Mutating a minibinder against a bacterial tRNA ligase C-terminal domain protein

The target was a bacterial protein containing a His/Gly/Thr/Pro-type tRNA ligase C-terminal domain.

Target sequence: LGVERLFLSIVTEAYDEEELVSTDKNGNEKKETRTVMHFHPALAPYKAAVLPLVKKLTPKAEEVYDMLSKKFMVDFDEAGTIGKRYRRQDEIGTPFCITYDFDTLEKDNCVTVRDRDTMQQERVAIDDLVAYLEAKIQF

Its site combined a helical face bearing F7, L8, V11 and T12, strand residues Y15 and E17, and a patch around loop residues P45, Y46 and M73, with acidic D75 and E91 nearby. The binder had 74 residues and met this surface with two helices and their connecting loop.

Starting binder: MSEEEAMRKIDRLERALRIFMRNLHYYLREYSRSHGGWSESKIRRIARAIKKWLRAFIRALKQYVRREFRRLRQ

In silico complex, binder last:
């Protein structure tokens, strides 16, 4: 009664389904189900995922990915809309998604960091990103 | 330990996890009975989520091993 039951206890406590309600382009209500694994970061296979907003930005986003990979297990996800990428990472428990966008390139050298659990987003300078993640993932 | 040895250990883990995943619906149904009882559709959804997570874990572990041994060869 050991490992299997403990494993299921941990995973089922982390598992959640949330209904997200939004408004489409025509003003109609749109409902989606979000599946999320609210894992402690130690249990997440990837600590963060780097998301280029569009494929044109992939080379620059890869530089961020390479820098973060020296310290963390990091995923790279360039398929589909940003929202769909968030959902894929939520399902496997990735605590943070990091989006490289045109403002990153052209304006402020900051990326958008999205928190899995709160879904809140904030702009974080690339130079501060390792320290930011260290504070959030490890104590 | 060599990269080949590390990958063989990961392959053994992957095979053990496939067996576990094959029985996951049964394990979840058993667990569910002592924790309030879930519908069959919820059990399937939880099982699917667990399988995605375990596959991501294996993928990440292989990525880690390949990266570490590439570093050591430099």
């Amino acid at each position: 009664l050991g490992v299997e039951r403990l494993f299921l206890s941990i995973v089922t406590e982390a598992y959640d389904e949330e209904e997200l309600v939004s408004t489409d382009k025509n003003g109609n209500e749109k409902k989606e189900t979000r599946t999320v694994m609210h894992f402690h970061p130690a249990l997440a296979p990837y600590k963060a995922a780097v998301l280029p907003l569009v494929k044109k930005l992939t080379p620059k986003a890869e530089e961020v990915y390479d820098m973060l990979s020296k310290k963390f297990m990091v995923d790279f996800d360039e398929a589909g809309t940003i929202g769909k990428r968030y959902r894929r990472q939520d399902e496997i428990g990735t605590p943070f998604c990091i989006t490289y966008d045109f403002d990153t390139l052209e304006k402020d050298n900051c990326v958008t960091v999205r928190d899995r659990d709160t879904m809140q987003q904030e702009r974080v300078a690339i130079d501060d990103l390792v320290a930011y993640l260290e504070a959030k993932i490890q104590f | 330990m060599s990269e080949e040895e590390a990958m063989r250990k990961i392959d053994r883990l992957e095979r053990a996890l496939r067996i576990f995943m094959r029985n996951l619906h049964y394990y979840l149904r058993e667990y569910s009975r002592s924790h309030g009882g879930w519908s069959e559709s919820k059990i399937r959804r939880i099982a699917r989520a667990i399988k995605k997570w375990l596959r991501a874990f294996i993928r990440a572990l292989k990525q880690y091993v390949r990266r570490e041994f590439r570093r050591l060869r430099q």

All structures were computed, and every effect reported here rests on a prediction rather than a measurement. Each step mutated the best design so far and was compared with it.

In step 1, the model suggested that I50M, in the binder's second helix, hindered recognition of the target. Isoleucine had packed against target F7 and V11, and methionine kept both while also reaching L8. The extra reach did not help, perhaps because a compact, branched side chain fitted this hydrophobic spot better than a flexible one.

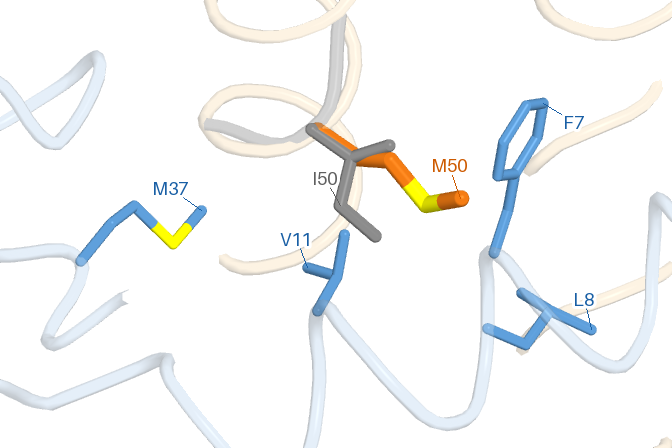
Binder mutation I50M near target F7, L8, V11 and M37, with the old side chain gray, the new one orange and target residues blue. The close-ups each come from a single predicted structure, whose polar contacts are dashed; the text counts only contacts that most of the models share.

After Y27L and A49T in step 2, predicted affinity was higher, and both were carried forward. In the first helix, leucine, like tyrosine, only grazed target L8, though it also approached E4. In the second, alanine had met only target Y15, whereas threonine also reached T35, M37 and E91, a partly polar pocket plausibly suited to its methyl and hydroxyl groups. The two contributions were not separated.

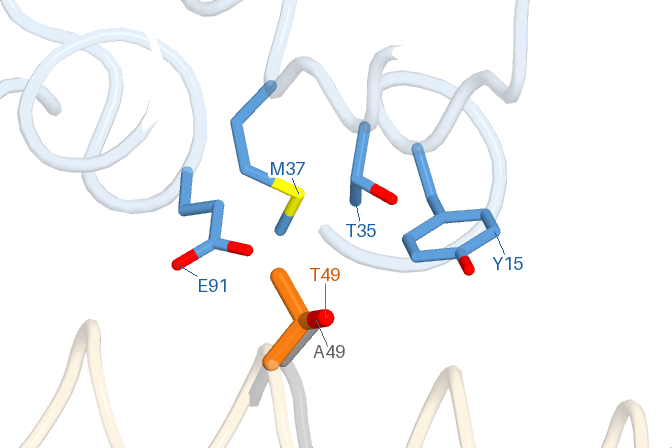
Binder mutation A49T beside target Y15, T35, M37 and E91.

The I46G and R67H variant of step 3 was predicted to bind far less tightly than the best design so far. Both mutations lay in the second helix. Glycine gave up nearly all of isoleucine's packing on target Y15, and histidine lost arginine's contact with target S69. Glycine also tends to destabilize helices, which may have added to the cost.

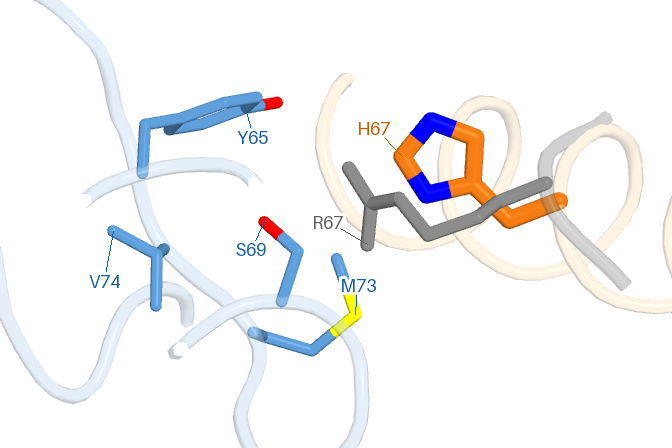
Binder mutation R67H near target Y65, S69, M73 and V74.

In the N23R variant of step 4, the modelled bond with the target was stronger, and the mutation was kept. Asparagine in the first helix had made no lasting contact. The longer, positively charged arginine formed a salt bridge with target E4, the likely source of the gain.

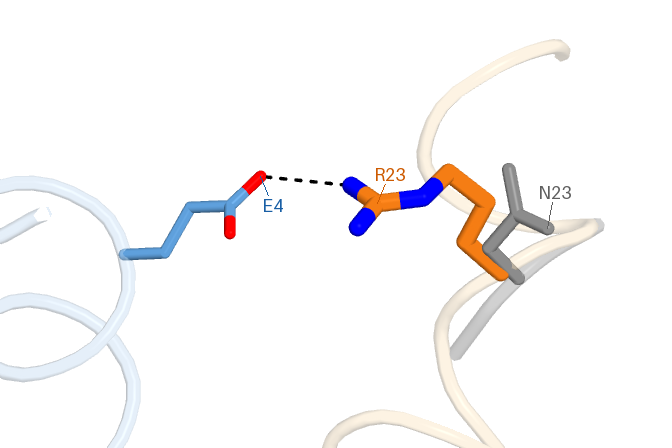
Binder mutation N23R beside target E4.

In step 5, the model indicated that R59H impaired recognition. This second-helix arginine had packed against target Y46, hydrogen-bonded to it and formed a salt bridge with D75. Histidine, shorter and mostly uncharged, only brushed Y46, suggesting that the position needed reach and positive charge.

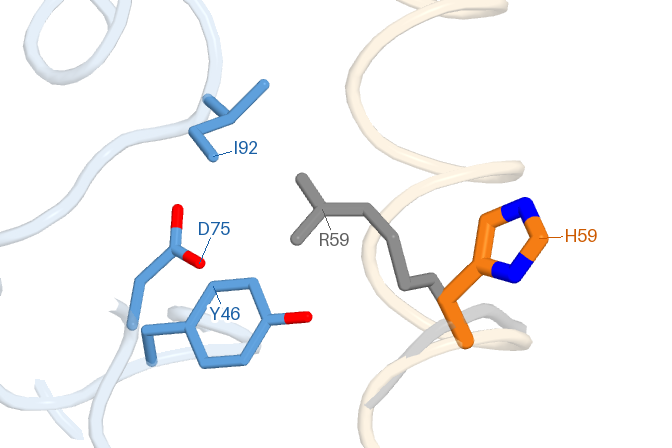
Binder mutation R59H near target Y46, D75 and I92.

After L28H and I50M in step 6, expected affinity was much lower. Histidine in the first helix still lay against target L8, and methionine touched F39 as well as F7 and V11. Binder Y31, however, lost its hold on target L8, S9 and T12, while binder F20 and L24 made new contacts, suggesting that the first helix had shifted. I50M alone had cost less, so a polar ring against L8 may have compounded the damage.

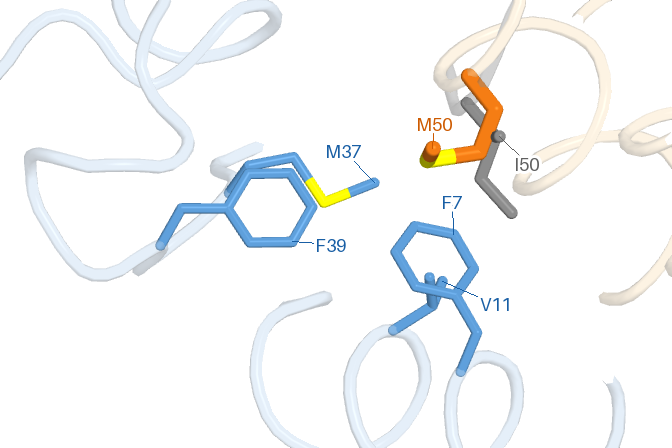
Binder mutation I50M among target F7, V11, M37 and F39.

The R67M variant of step 7 was computed to bind about as tightly as the best design so far and was not adopted. Methionine exchanged arginine's contact with target S69 for packing on Y65. Positive charge therefore seemed dispensable here, which hinted that I46G had been the costlier mutation in step 3.

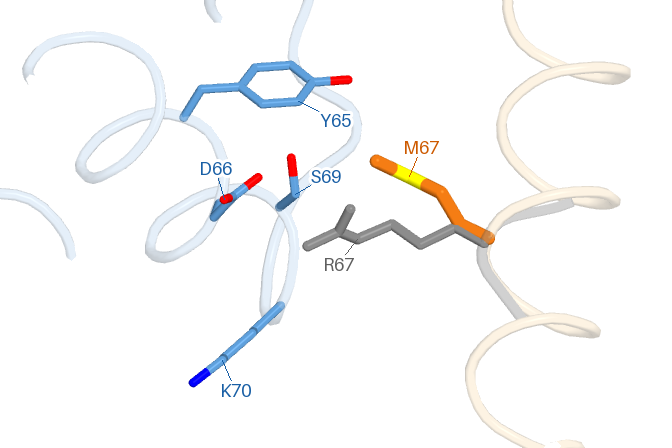
Binder mutation R67M near target Y65, D66, S69 and K70.

With K42E and I46V in step 8, the predicted bond was far weaker. Early in the second helix, glutamate lost lysine's light touch on target Y15, while valine still packed on that ring. These small contact changes did not explain so large an effect. Valine's smaller size or the new negative charge on a binder facing an acidic site could have contributed.

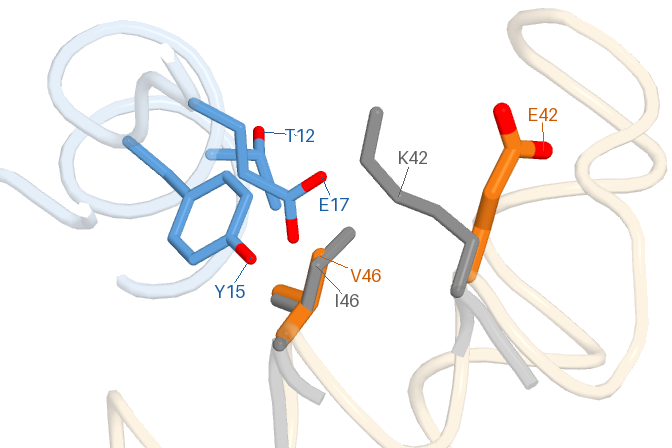
Binder mutations I46V and K42E near target T12, Y15 and E17.

In step 9, the model suggested that R67Q left recognition about the same, and arginine was retained. Glutamine hydrogen-bonded to target Y65 in place of the contact with S69. Charged, hydrophobic and neutral polar side chains had thus fared alike at this edge of the interface.

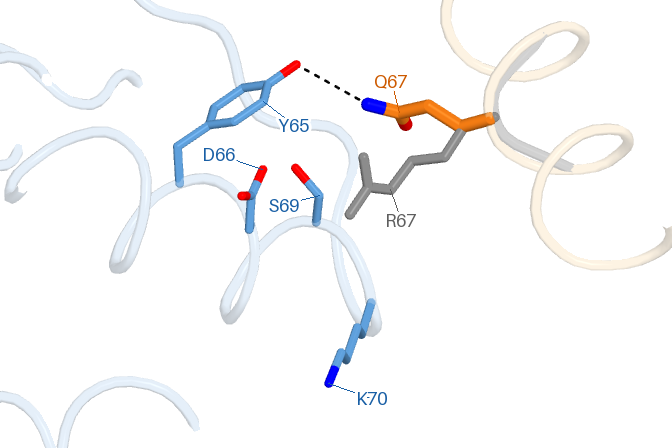
Binder mutation R67Q near target Y65, D66, S69 and K70.

After T49V and A60G in step 10, computed affinity was much lower. Valine, similar in shape to threonine but lacking its hydroxyl, kept target Y15 and M37 and lost T35 and E91. Further along the second helix, alanine had nestled against target P45 and Y46, with a backbone hydrogen bond to Y46, whereas glycine only skimmed Y46 and M73. Binder W53, R59 and Q63 also lost packing, consistent with a broadly loosened helix.

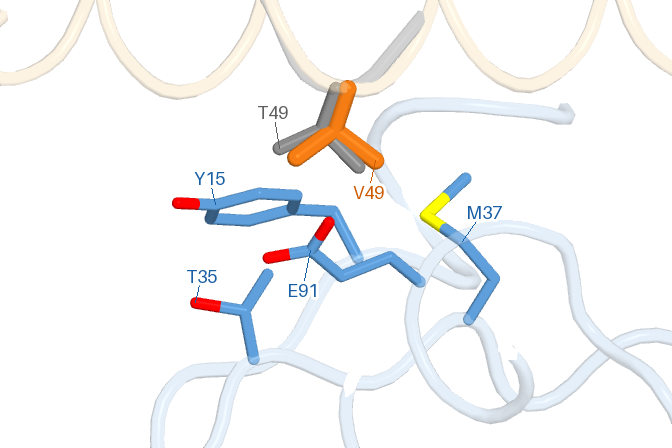
Binder mutation T49V beside target Y15, T35, M37 and E91.

The A60I and Q63I variant of step 11 was predicted to bind far less tightly. I60 packed on target P45, Y46 and M73 but lacked alanine's backbone hydrogen bond. I63 kept the M73 contact but could not replace glutamine's hydrogen bonds to target Y46, Y65 and the V74 backbone. Binder R59 also lost its salt bridge to target D75. Added hydrophobic bulk apparently made a poor substitute for this polar network.

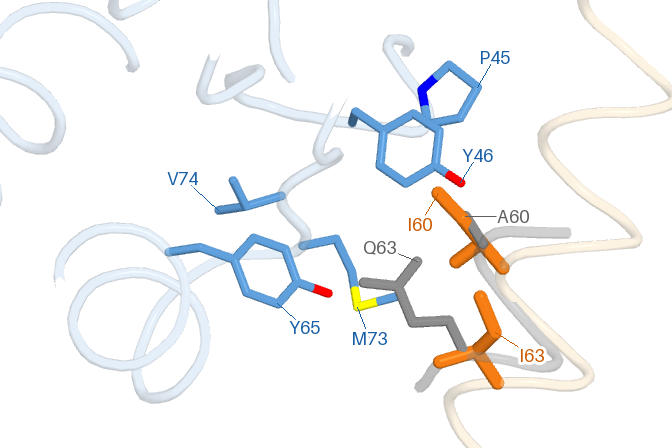
Binder mutations A60I and Q63I among target P45, Y46, Y65, M73 and V74.

With S34G and T49A in step 12, the modelled bond was weaker. Neither serine nor glycine, late in the first helix, made a lasting target contact. Alanine at binder position 49 withdrew from target T35, M37 and E91, keeping only Y15. This supported a role for threonine, although glycine could also have unsettled its helix.

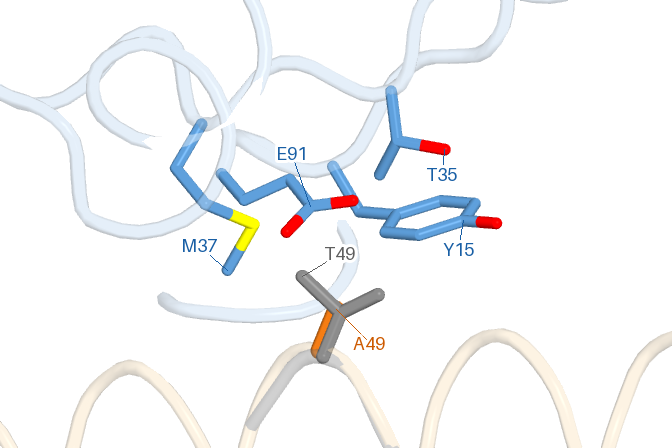
Binder mutation T49A beside target Y15, T35, M37 and E91.

In step 13, the model indicated that R55Y and F57H together enhanced recognition, and both were carried forward. Position 55 in the second helix stayed clear of the target with either residue. Histidine preserved phenylalanine's packing on target P45 and added a hydrogen bond to the backbone of L43. A ring able to satisfy a backbone polar group was a plausible explanation, but neither mutation was tested alone.

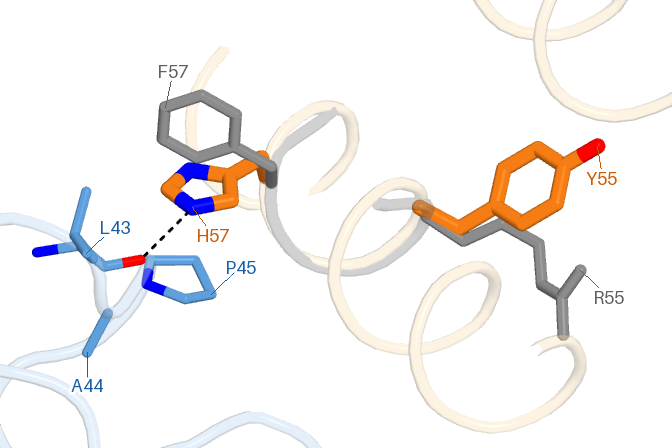
Binder mutations F57H and R55Y, shown with target L43, A44 and P45.

After K9A in step 14, predicted affinity was about the same, and lysine stayed. This position, early in the first helix, lay away from the target, so neither side chain had contacts to offer.

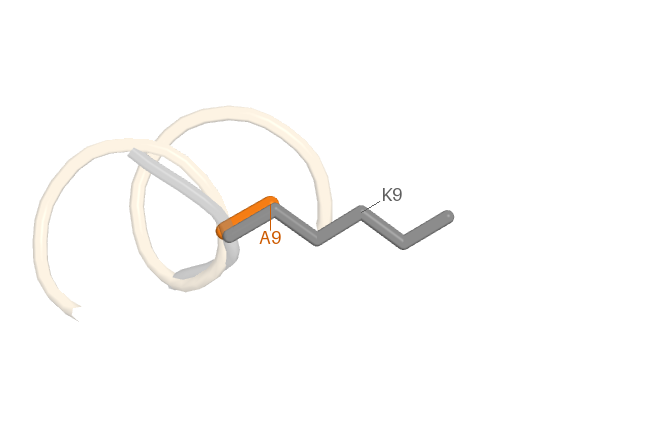
Binder mutation K9A, with no target residue close enough to be drawn.

The F20M and R45I variant of step 15 was expected to bind much less tightly. Methionine in the first helix lost phenylalanine's aromatic packing on target F7. Isoleucine in the second could not form arginine's salt bridge with target E17 and made only glancing contact with it and Y15. Either loss could have mattered, and a new hydrogen bond from binder Y31 to target T12 did not compensate.

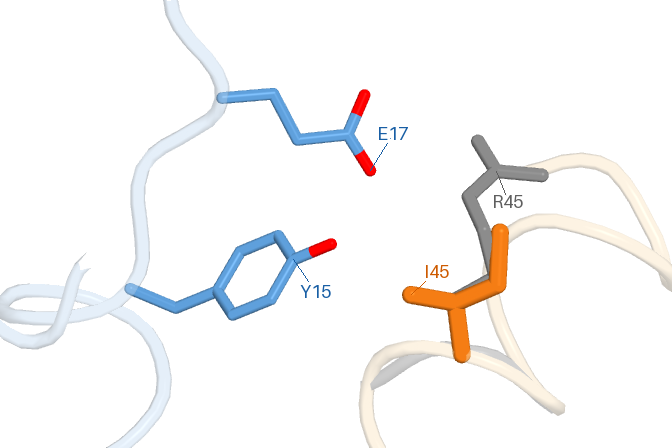
Binder mutation R45I near target Y15 and E17.

With R59K and Q63E in step 16, the computed bond was about as strong as in the best design so far, which remained unchanged. Lysine kept the hydrogen bond to target Y46 and the salt bridge to D75, both of which histidine had lost. Glutamate bonded to and packed on target Y46, though the bonds to Y65 and V74 disappeared. Preserving the links to Y46 and D75 may have been enough.

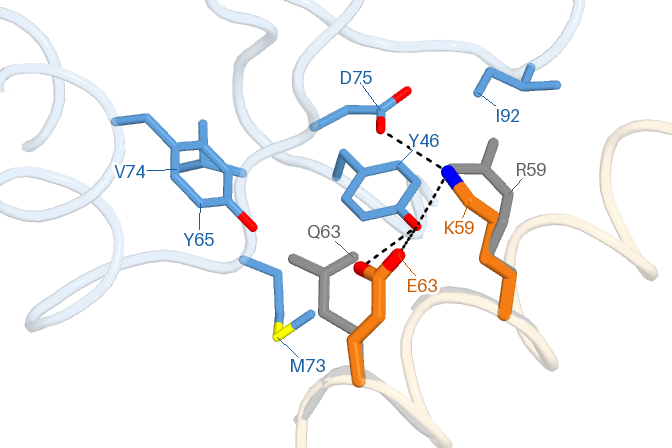
Binder mutations Q63E and R59K among target Y46, Y65, M73, V74, D75 and I92.

In step 17, the model suggested that L28I had little effect on recognition, and leucine was kept. Isoleucine touched target L8 more lightly, so close packing here seemed unnecessary, at least with an aliphatic side chain.

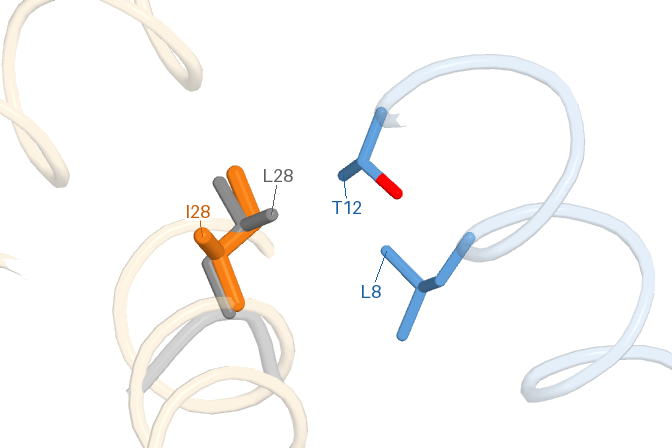
Binder mutation L28I near target L8 and T12.

After Y31A and K52E in step 18, predicted affinity was far lower. Alanine abandoned the patch of target L8, S9 and T12 that tyrosine had covered from the first helix. In the second helix, glutamate replaced lysine's salt bridge to target E91 with a close approach of like charges. New salt bridges, from binder E30 to target R5 and binder R48 to target E91, did not offset these changes.

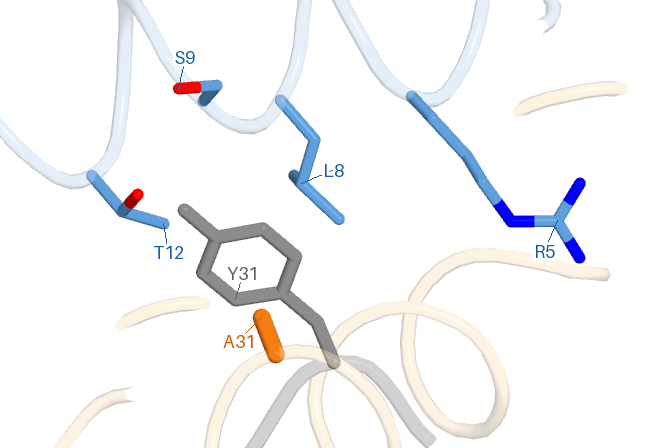
Binder mutation Y31A near target R5, L8, S9 and T12.

The Y31R and K52W variant of step 19 was likewise predicted to bind far less tightly. Arginine kept contact with target S9 and T12, adding a hydrogen bond to T12 and a salt bridge to E13, but lost L8. Tryptophan gave up the E91 salt bridge and only brushed target I92. Binder I50 also left target F7, and binder R23 came near the like-charged target R5. Since this step and the preceding one both changed Y31 and K52, their separate importance remained unresolved.

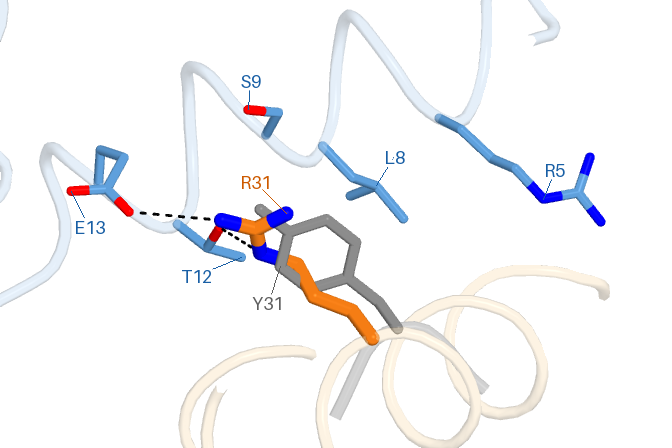
Binder mutation Y31R near target R5, L8, S9, T12 and E13.

The best design overall came from step 13 and carried N23R, Y27L, A49T, R55Y and F57H. It was predicted to bind far better than the starting design, with a confidently modelled interface.

Final binder: MSEEEAMRKIDRLERALRIFMRRLHYLLREYSRSHGGWSESKIRRIARTIKKWLYAHIRALKQYVRREFRRLRQ

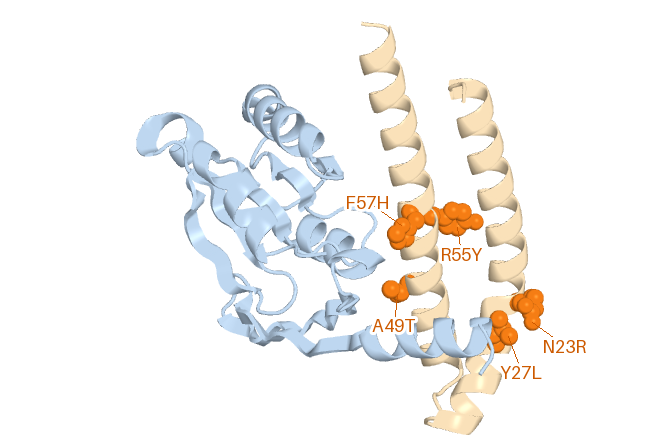
The final complex, with the target pale blue, the binder pale orange and side chains that differ from the start as orange spheres.

The predictions favored a hydrophobic centre bordered by positive charges. Binder I50 against target F7 and V11 was preferred to methionine. Beside it, binder W53 spanned target F7, V11, F39, P45 and I92 and bonded to the L43 backbone, although it was never mutated. Around this centre, the clearest preferences were for binder R23 facing target E4 and a long, basic residue at binder position 59 reaching target Y46 and D75.

Evidence from paired mutations also favored aromatic binder F20 and Y31 on the target helix, I46 on target Y15, and basic R45 and K52 opposite target E17 and E91. It supported a small polar threonine at binder position 49, histidine at 57 beside the target backbone, alanine at 60 and a hydrogen-bonding residue at 63. Binder positions 9 and 67 tolerated single substitutions, and position 28 accepted either leucine or isoleucine. The predictions disfavored variants that put glycine in the helices, placed negative charge next to target E91, or crowded the polar network around target Y46 with hydrophobic bulk.